Biochemist: The site on this ribosomal subunit interface protein from Candidatus Harrisonbacteria mixes aromatic and aliphatic side chains with charges of both signs. How does an antibody cover the greasy parts without stranding a charge?

The target sequence is: MKINIKTKNFDLTPIIKEYVEEKIGSLSKLVEKYGDVIVDVEASKPSMHHNKGDKVFYAEANLDLPNKLLRAENSDFDIYVAINGVKDKLRQEILKYKDQQSDH

The starting Fv, numbered sequentially along each chain, is: VH: QVQLVQSGAEVRKPGASVKVSCKASGDGFSFHRVSWVRQAPGQGLEWMGGIIAIFDIINYAQAFQGRVTITANESTSTAYMELSSLRSEDTAIYYCARTYGEILGLVYWGAGTLVTVSS VL: DIQMTQSPSTLSASIGDRVTITCRASEGIDSRLAWYQQKPGKAPKLLIYKASSLQSGAPSRFSGSGSGTDFTLTISSLQPDDFATYYCQQSKTRLWTFGGGTKLEIK

A model of the two together, with the target as the first chain:
């Protein structure tokens, strides 16, 4: 699995990069039979002045699988929760994709 | 390993202000939410507010809005809580506490700072 | 702010008992609930996060359940070390709130 990471409205620091690689990379075993797949991850802080209850951080991942692009997105006031939620949703999309193939 | 070291006990008169510090060791200070939680003698826990330092994202509990100021210095990994217009009811132990990763809970706690407000 | 109501406020139980403490949110908080243990003179300690996930280092006799507005903390077999006050806390929004606490007294 090759993980490409970009950020908007903040710098990609080593601590955030390592966290993305850990969480998204945890999915690699689920897709190992499809070869060296590519996942594009974006994390962003929207340009907003809202700090009451509003979700500040946005994350998304696009996983390129045979004949389908799987997408997950998540927002939260905590950047770690935003990223981890993308991992959880992408895991569910992967499991759904594998079931729809009916032939493993 | 994260440790949160708080400043020492404070005594203040009503109407004054107090500023408590919380110095974090270990990685991740700037990207984790640091919260301030107080506990009056014999009472429960009261969340006062929190800060994510790198983004300057600060939130205050409504009960403290206008009296509390939370700040951070990233270069020293230190958070601050300042409470103004002190009353005797503000006598409490003031804790700093921090998250870890995606865990939406206060994983690391300081030992607390006793603030006594008396004439 | 989301209000958190704990019950009971005080609970007496014997060693070996199954103990249940409840927490109710004033509105839906999904599973964004934490449980803390606090012993006299010490800072609180996180036991449960995300309603049911056991924090590293917490004893396996603690478990959490619930979603939405109604949550429980369960101690499967009460031990002497479990004498403490327990707090729930919601993290649905950026304005966090604690419950009023449940003092657990060992008979």
């Amino acid at each position: 699995m090759k993980i490409n990471i970009k950020t908007k409205n903040f710098d990609l620091t080593p601590i955030i990069k390592e966290y993305v690689e850990e969480k998204i990379g945890s999915l690699s075993k689920l897709v190992e039979k499809y070869g060296d797949v590519i996942v594009d991850v974006e994390a962003s802080k929207p340009s907003m002045h809202h700090n009451k209850g509003d979700k500040v951080f946005y994350a998304e991942a696009n996983l390129d699988l045979p004949n389908k692009l799987l997408r997950a997105e998540n927002s939260d006031f905590d950047i770690y929760v935003a990223i981890n939620g993308v991992k959880d949703k992408l895991r569910q999309e992967i499991l759904k994709y594998k079931d729809q193939q009916s032939d493993h | 390993q994260v440790q949160l070291v708080q400043s020492g006990a404070e005594v203040r008169k009503p109407g004054a202000s107090v500023k408590v510090s919380c110095k974090a060791s270990g990685d991740g200070f700037s990207f984790h939410r640091v919260s301030w939680v107080r506990q009056a003698p014999g009472q429960g826990l009261e969340w006062m507010g929190g800060i994510i330092a790198i983004f300057d994202i600060i939130n205050y509990a409504q009960a403290f809005q206008g009296r509390v100021t939370i700040t951070a210095n990233e270069s020293t990994s230190t958070a601050y809580m300042e409470l103004s217009s002190l009353r005797s009811e503000d006598t409490a132990i003031y804790y700093c506490a921090r998250t870890y990763g995606e865990i939406l809970g206060l994983v690391y706690w300081g030992a607390g700072t006793l603030v006594t407000v008396s004439s | 702010d989301i209000q958190m109501t704990q019950s009971p406020s005080t609970l007496s139980a014997s060693i070996g008992d199954r103990v249940t403490i409840t927490c109710r949110a004033s509105e839906g908080i999904d599973s964004r609930l934490a449980w803390y243990q606090q012993k006299p003179g010490k800072a609180p300690k996180l036991l449960i996060y995300k309603a049911s996930s056991l924090q590293s280092g917490a004893p396996s006799r603690f478990s959490g359940s619930g979603s939405g507005t109604d949550f429980t903390l369960t101690i499967s077999s009460l031990q002497p070390d479990d004498f403490a006050t327990y707090y729930c806390q919601q993290s649905k929004t950026r304005l966090w709130t604690f419950g009023g606490g449940t003092k657990l007294e060992i008979k």

Structural biologist: It begins with heavy-chain CDR-H1 and CDR-H3 against the target's helices, CDR-H2 around target Phe57, and the light chain beside target Asp76 and Phe77. Every structure and binding change here comes from prediction, not measurement.

Biochemist: With heavy-chain p.Phe55Leu and p.Glu102Gln, would the complex be more or less stable?

Structural biologist: Less stable, by prediction. In the starting reference, Phe55 in CDR-H2 rests against target Phe10, Lys45 and Phe57. Glu102 in CDR-H3 hydrogen-bonds to target Tyr19, pairs with Lys23 and contacts Tyr80, Val81 and Asn84. The variant gives up a ring and a charge, and has no reliable placement to show which matters.

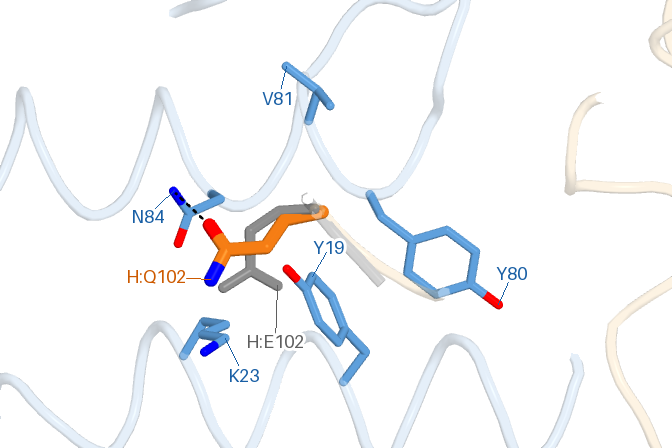
Heavy-chain p.Glu102Gln near target Tyr19, Lys23 and Tyr80, with the old side chain gray, the new one orange and target residues blue. These views use one predicted model apiece and draw its polar contacts as dashes; the discussion ignores those that don't recur across predictions.

Biochemist: I'm deciding whether to order heavy-chain p.Asn59His with p.Glu102Trp. Is predicted binding better or worse?

Structural biologist: Far worse. Asn59 in CDR-H2 has no lasting target contact, while tryptophan replaces Glu102's carboxylate with a bulky ring. I suspect that suits the polar site poorly, but the pose is too uncertain to tell.

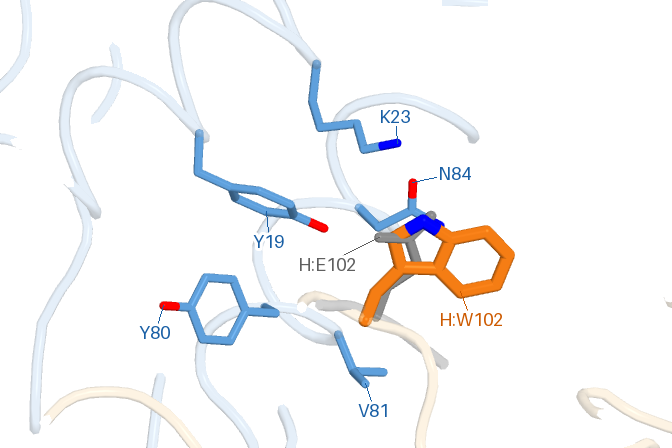
Heavy-chain p.Glu102Trp beside target Tyr19, Lys23 and Asn84.

Biochemist: Is modelled binding worse or better with heavy-chain p.Phe55Leu and p.Asn59Gly?

Structural biologist: Neither; it's about unchanged. Leu55 keeps target Lys45 and Phe57 but misses Phe10, and Gly59 stays off the target. Heavy-chain Ile57 and Leu104 lose their contacts with target Phe57 and Phe77, respectively. Leucine seems tolerable, which points indirectly to p.Glu102Gln as the first step's problem.

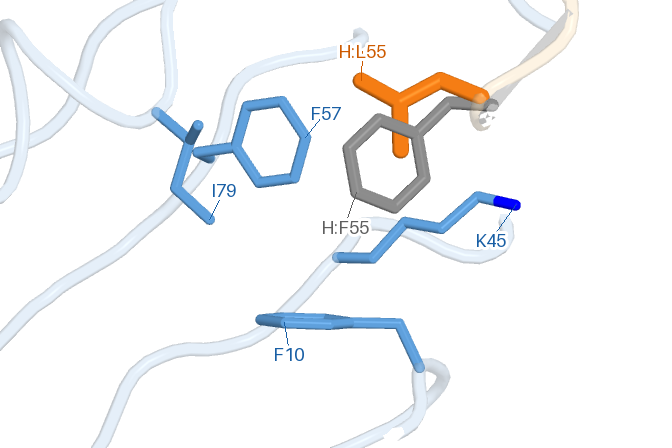
Heavy-chain p.Phe55Leu with target Phe10, Lys45 and Phe57.

Biochemist: Would heavy-chain p.Phe31Tyr and p.His32Tyr raise or lower the complex's stability?

Structural biologist: They're predicted to raise it, and this becomes the reference. In CDR-H1, Phe31 lies against target Thr13, Ile15, Ile16 and Tyr80. Tyr31 keeps the first two and hydrogen-bonds to Tyr80 through its own backbone. Tyr32 retains histidine's contact with Tyr80 and adds Ile15. The pair may seat the loop better on these hydrophobic helix residues.

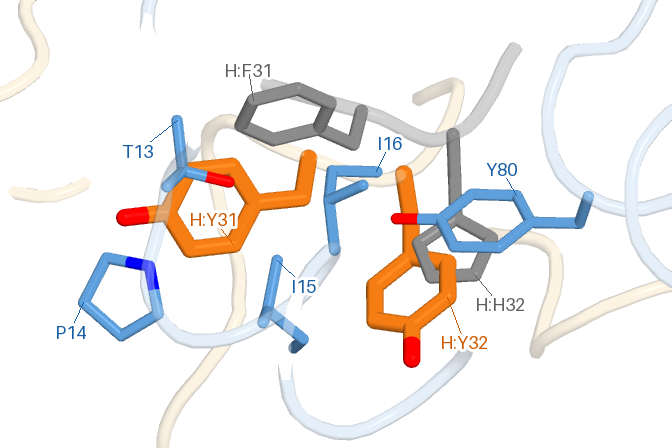
Heavy-chain p.Phe31Tyr and p.His32Tyr with target Thr13, Ile15 and Tyr80.

Biochemist: Should I order heavy-chain p.Phe55Tyr with p.Asp56Ser?

Structural biologist: Binding is expected to drop sharply. Phe55 now nestles among target Phe10, Phe57 and Ile79, while neighbouring Asp56 makes no consistent contact. A hydroxyl could be costly in such greasy surroundings, though the variant's position is unresolved and either mutation could be responsible.

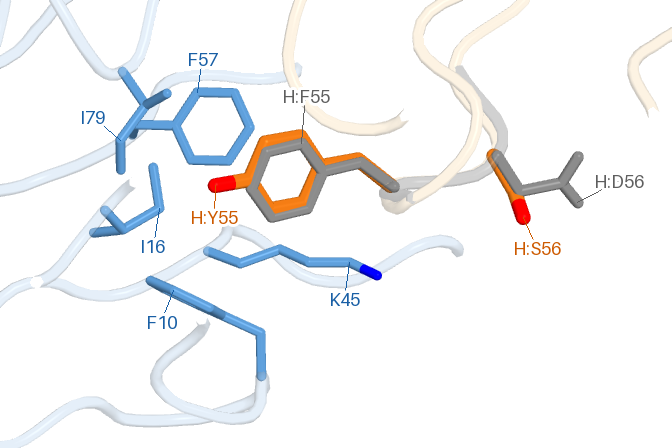
Heavy-chain p.Phe55Tyr and p.Asp56Ser, laid onto the earlier design's pose, near target Phe10, Phe57 and Ile79.

Biochemist: Is binding worse or better with heavy-chain p.Phe55Glu and light-chain p.Arg32Lys?

Structural biologist: Much worse in the prediction, with no dependable pose. Glutamate puts a charge where the ring meets hydrophobic residues, which is probably unfavourable. Lysine stays positive but might not reproduce the salt bridge from Arg32, in CDR-L1, to target Asp76.

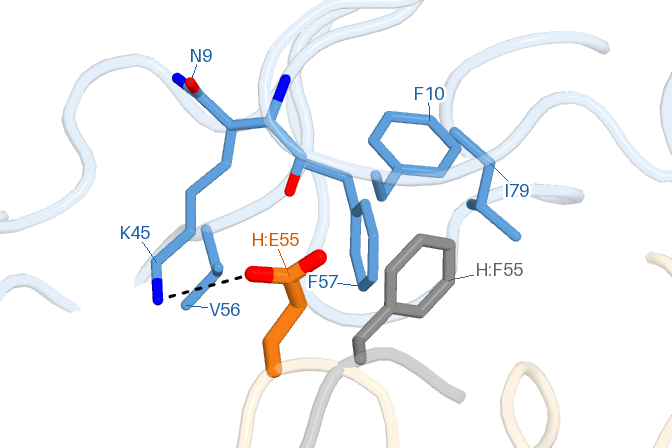
Heavy-chain p.Phe55Glu near target Phe10, Phe57 and Ile79.

Biochemist: If heavy-chain p.Gly105Ala and light-chain p.Arg94Glu go in, is the complex more or less stable?

Structural biologist: More stable, as modelled, so both are carried forward. Arg94 in CDR-L3 hydrogen-bonds to the backbone of target Lys52 and Lys55 and leans on Lys55 and Phe77; Glu94 keeps only Phe77. Position 105 in CDR-H3 stays out of contact. Heavy-chain Phe55 and Glu102 gain packing against target Lys45 and Tyr19, respectively, while Tyr32 loses Ile15. Removing positive charge near lysines, or stiffening CDR-H3, might help, but the contacts don't settle it.

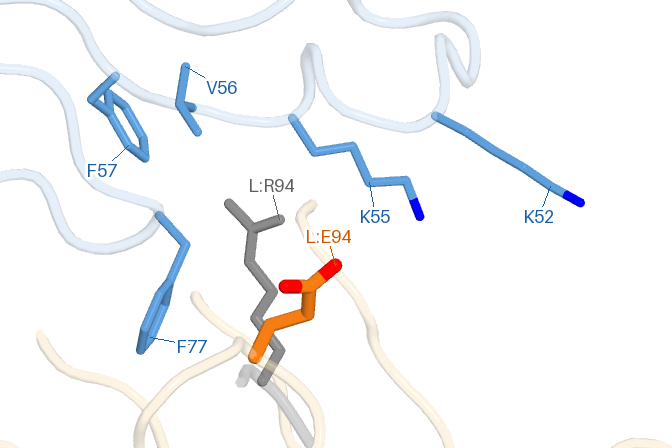
Light-chain p.Arg94Glu with target Lys52, Lys55 and Phe77.

Biochemist: I'm weighing heavy-chain p.Arg33His with p.Phe55Tyr. Does that bind better or worse than the reference?

Structural biologist: Predicted binding falls a long way. His33 in CDR-H1 reaches target Phe77 and Asp78, where arginine has no stable contact. But Tyr55 holds only target Phe10 and Phe57, losing Lys45 and Ile79, and heavy-chain Tyr31 loses its hydrogen bond. Both Tyr55 variants fare badly, casting suspicion on the hydroxyl without isolating it.

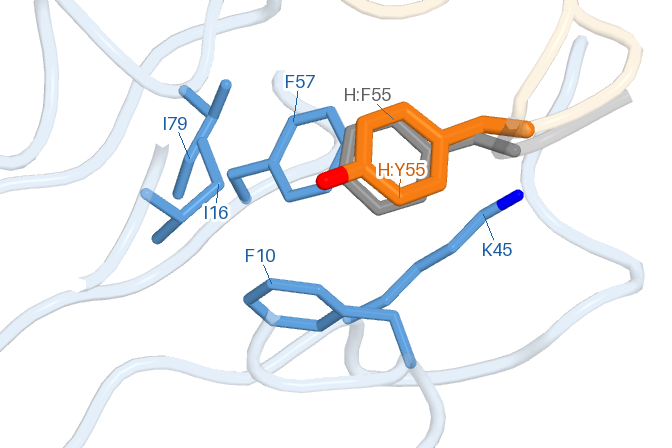
Heavy-chain p.Phe55Tyr with target Phe10, Lys45, Phe57 and Ile79.

Biochemist: Is computed binding worse or better with heavy-chain p.Tyr31Phe and p.Leu104Gln?

Structural biologist: Worse. Phe31 still meets target Thr13 and Ile15 but lacks the backbone bond to Tyr80. In CDR-H3, Leu104 covers target Phe77, Asp78 and Val81; glutamine adds a hydrogen bond to Asp78 but leaves Phe77. Heavy-chain Phe55 also loses target Lys45. The new polar contact apparently cannot repay those losses.

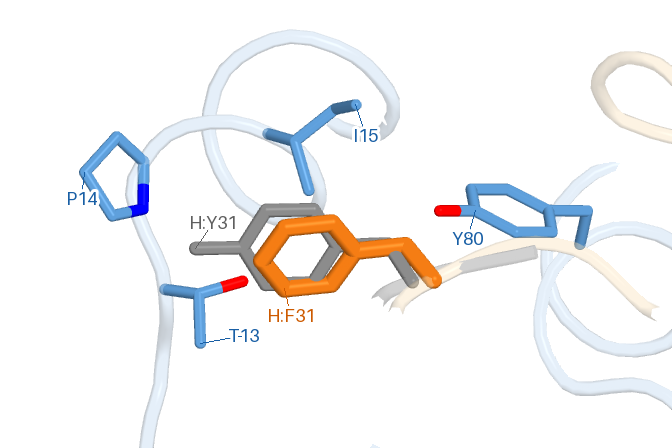
Heavy-chain p.Tyr31Phe with target Thr13, Ile15 and Tyr80.

Biochemist: Would heavy-chain p.Ile54Gly and p.Thr99Lys make the complex more or less stable?

Structural biologist: More stable, the prediction says, making this the reference. Ile54 in CDR-H2 only grazes target Thr13, and glycine gives that up. In CDR-H3, Thr99 has no regular partner, whereas Lys99 forms a salt bridge with target Asp78. Heavy-chain Phe55 gains a backbone hydrogen bond to target Lys45, though Glu102 stops packing against Tyr19. Charge pairing and a more pliable CDR-H2 could both contribute.

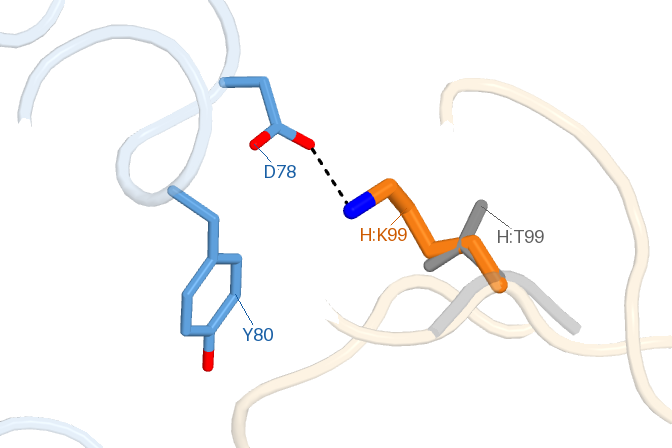
Heavy-chain p.Thr99Lys with target Asp78 and Tyr80.

Biochemist: Is heavy-chain p.Tyr31Arg with p.Tyr32Gln worth ordering?

Structural biologist: Its predicted binding is far weaker. Arg31 trades tyrosine's contacts with target Thr13, Ile15 and Tyr80 for Ile16 and a hydrogen bond to the Asp11 backbone. Gln32 still touches Tyr80. Two flexible, polar side chains probably cover this patch less well than the rings.

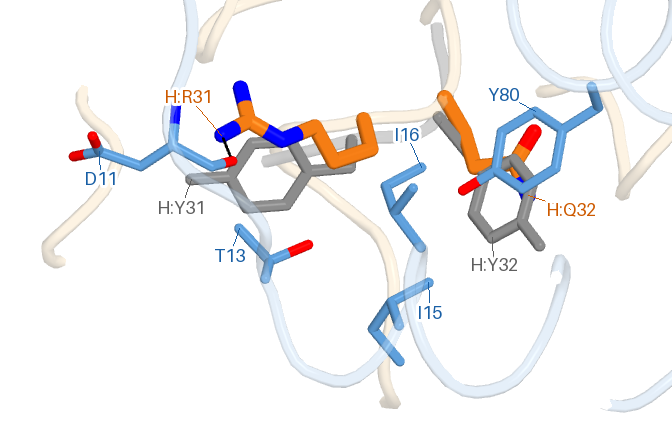
Heavy-chain p.Tyr31Arg and p.Tyr32Gln with target Asp11, Ile16 and Tyr80.

Biochemist: Is binding worse or better with heavy-chain p.Ile57Phe and light-chain p.Glu94Gly?

Structural biologist: Far worse, as computed. In CDR-H2, isoleucine touches target Phe57, and phenylalanine adds Pro46 and Lys55. Heavy-chain Ile52 also reaches target Phe57, and light-chain Thr93 reaches Phe77. However, Gly94 merely brushes Phe77, and heavy-chain Phe55 loses its backbone bond. The larger ring may displace CDR-H2, but these contacts don't readily explain so large a drop.

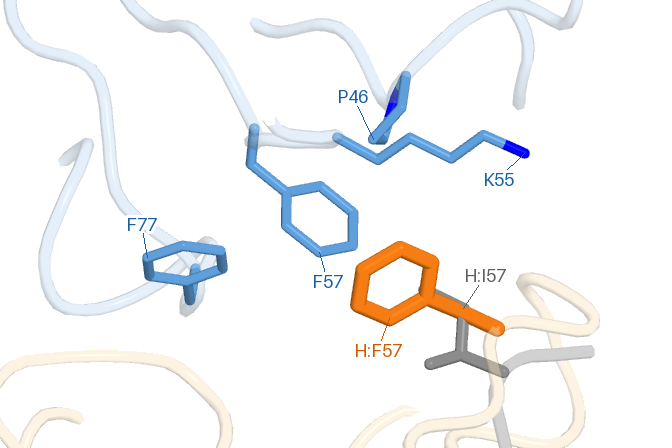
Heavy-chain p.Ile57Phe with target Pro46, Lys55 and Phe57.

Biochemist: With heavy-chain p.Tyr31Thr and light-chain p.Glu94Thr, is the modelled complex more or less stable?

Structural biologist: About equally stable, so the reference stays. Thr31 leaves target Thr13 and Ile15 for Ile16 and Tyr80, still hydrogen-bonding to the latter. Thr94 keeps target Phe77 and adds Asp54, including a backbone hydrogen bond. Smaller gains elsewhere accompany losses, including heavy-chain Phe55's backbone bond and its contact with target Ile79. Neither the ring at 31 nor the acid at 94 looks indispensable.

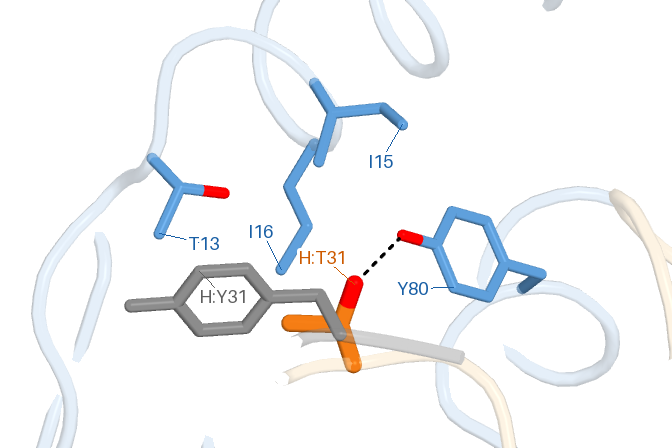
Heavy-chain p.Tyr31Thr with target Thr13, Ile16 and Tyr80.

Biochemist: If I order heavy-chain p.Gly28Ile with p.Glu102Asp, should I expect better or worse binding?

Structural biologist: Neither; the prediction is about the same. Ile28 in CDR-H1 settles against target Ile15, which glycine only skims. The shorter Asp102 loses target Tyr19 and Lys23, but keeps Tyr80 and Val81 and hydrogen-bonds to Asn84. Either the added packing compensates, or an acid suits this spot even without the salt bridge.

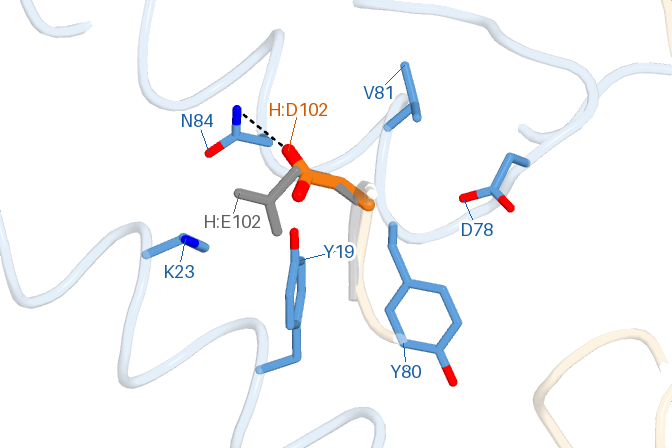
Heavy-chain p.Glu102Asp with target Tyr19, Lys23 and Asn84.

Biochemist: Is predicted binding worse or better with heavy-chain p.Tyr32Met and light-chain p.Ser91Phe?

Structural biologist: Worse. Met32 still meets target Tyr80, while Phe91 in CDR-L3 loses serine's faint contact with Phe77. Heavy-chain Tyr31 swaps its hydrogen bond to Tyr80 for packing, and Lys99 gains packing against target Asp78 as Leu104 loses it. Either mutation may unsettle the neighbouring loops.

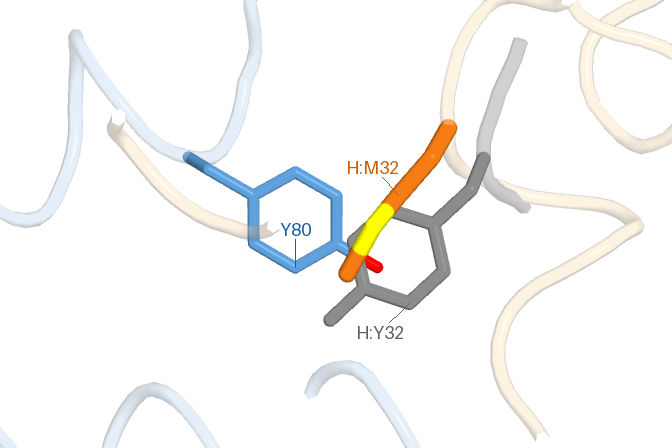
Heavy-chain p.Tyr32Met with target Tyr80.

Biochemist: Which design comes out best overall?

Structural biologist: The one combining heavy-chain p.Phe31Tyr, p.His32Tyr, p.Ile54Gly, p.Thr99Lys and p.Gly105Ala with light-chain p.Arg94Glu. It is predicted to bind far better than the start, with a confidently modelled interface.

Its sequence is: VH: QVQLVQSGAEVRKPGASVKVSCKASGDGFSYYRVSWVRQAPGQGLEWMGGIIAGFDIINYAQAFQGRVTITANESTSTAYMELSSLRSEDTAIYYCARKYGEILALVYWGAGTLVTVSS VL: DIQMTQSPSTLSASIGDRVTITCRASEGIDSRLAWYQQKPGKAPKLLIYKASSLQSGAPSRFSGSGSGTDFTLTISSLQPDDFATYYCQQSKTELWTFGGGTKLEIK

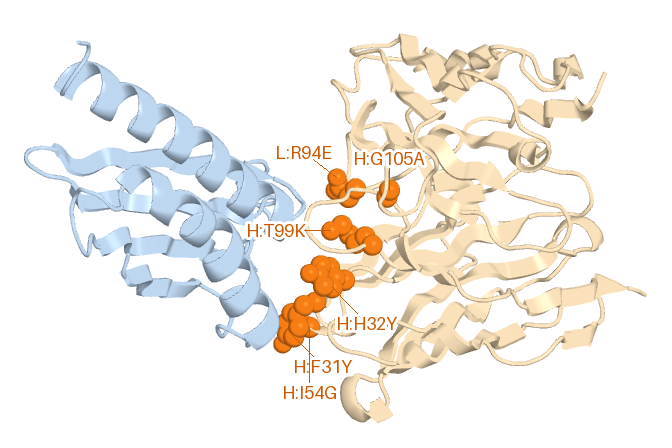
The whole final complex, with the target pale blue, the binder pale orange and side chains that differ from the start as orange spheres.

Biochemist: So what does this target want from a binder?

Structural biologist: Every step pairs mutations, so individual preferences are inferences. On the heavy chain, the predictions favor tyrosines at 31 and 32 against the target's Thr13, Ile15 and Tyr80 patch, with threonine an option at 31. Position 55 needs a nonpolar side chain, phenylalanine or perhaps leucine, near target Phe10, Phe57 and Ile79, with Ile57 alongside. CDR-H3 offers Lys99 to target Asp78, an acid at 102 to the Tyr19, Lys23 and Asn84 region, and Leu104 to Phe77 and Val81.

On the light chain, they favor keeping Arg32 for target Asp76, with glutamate or threonine at 94 against Phe77. They argue against glycine there and, on the heavy chain, against tyrosine or glutamate at 55, phenylalanine at 57, losing the acid at 102, and long polar side chains at 31, 32 or 104.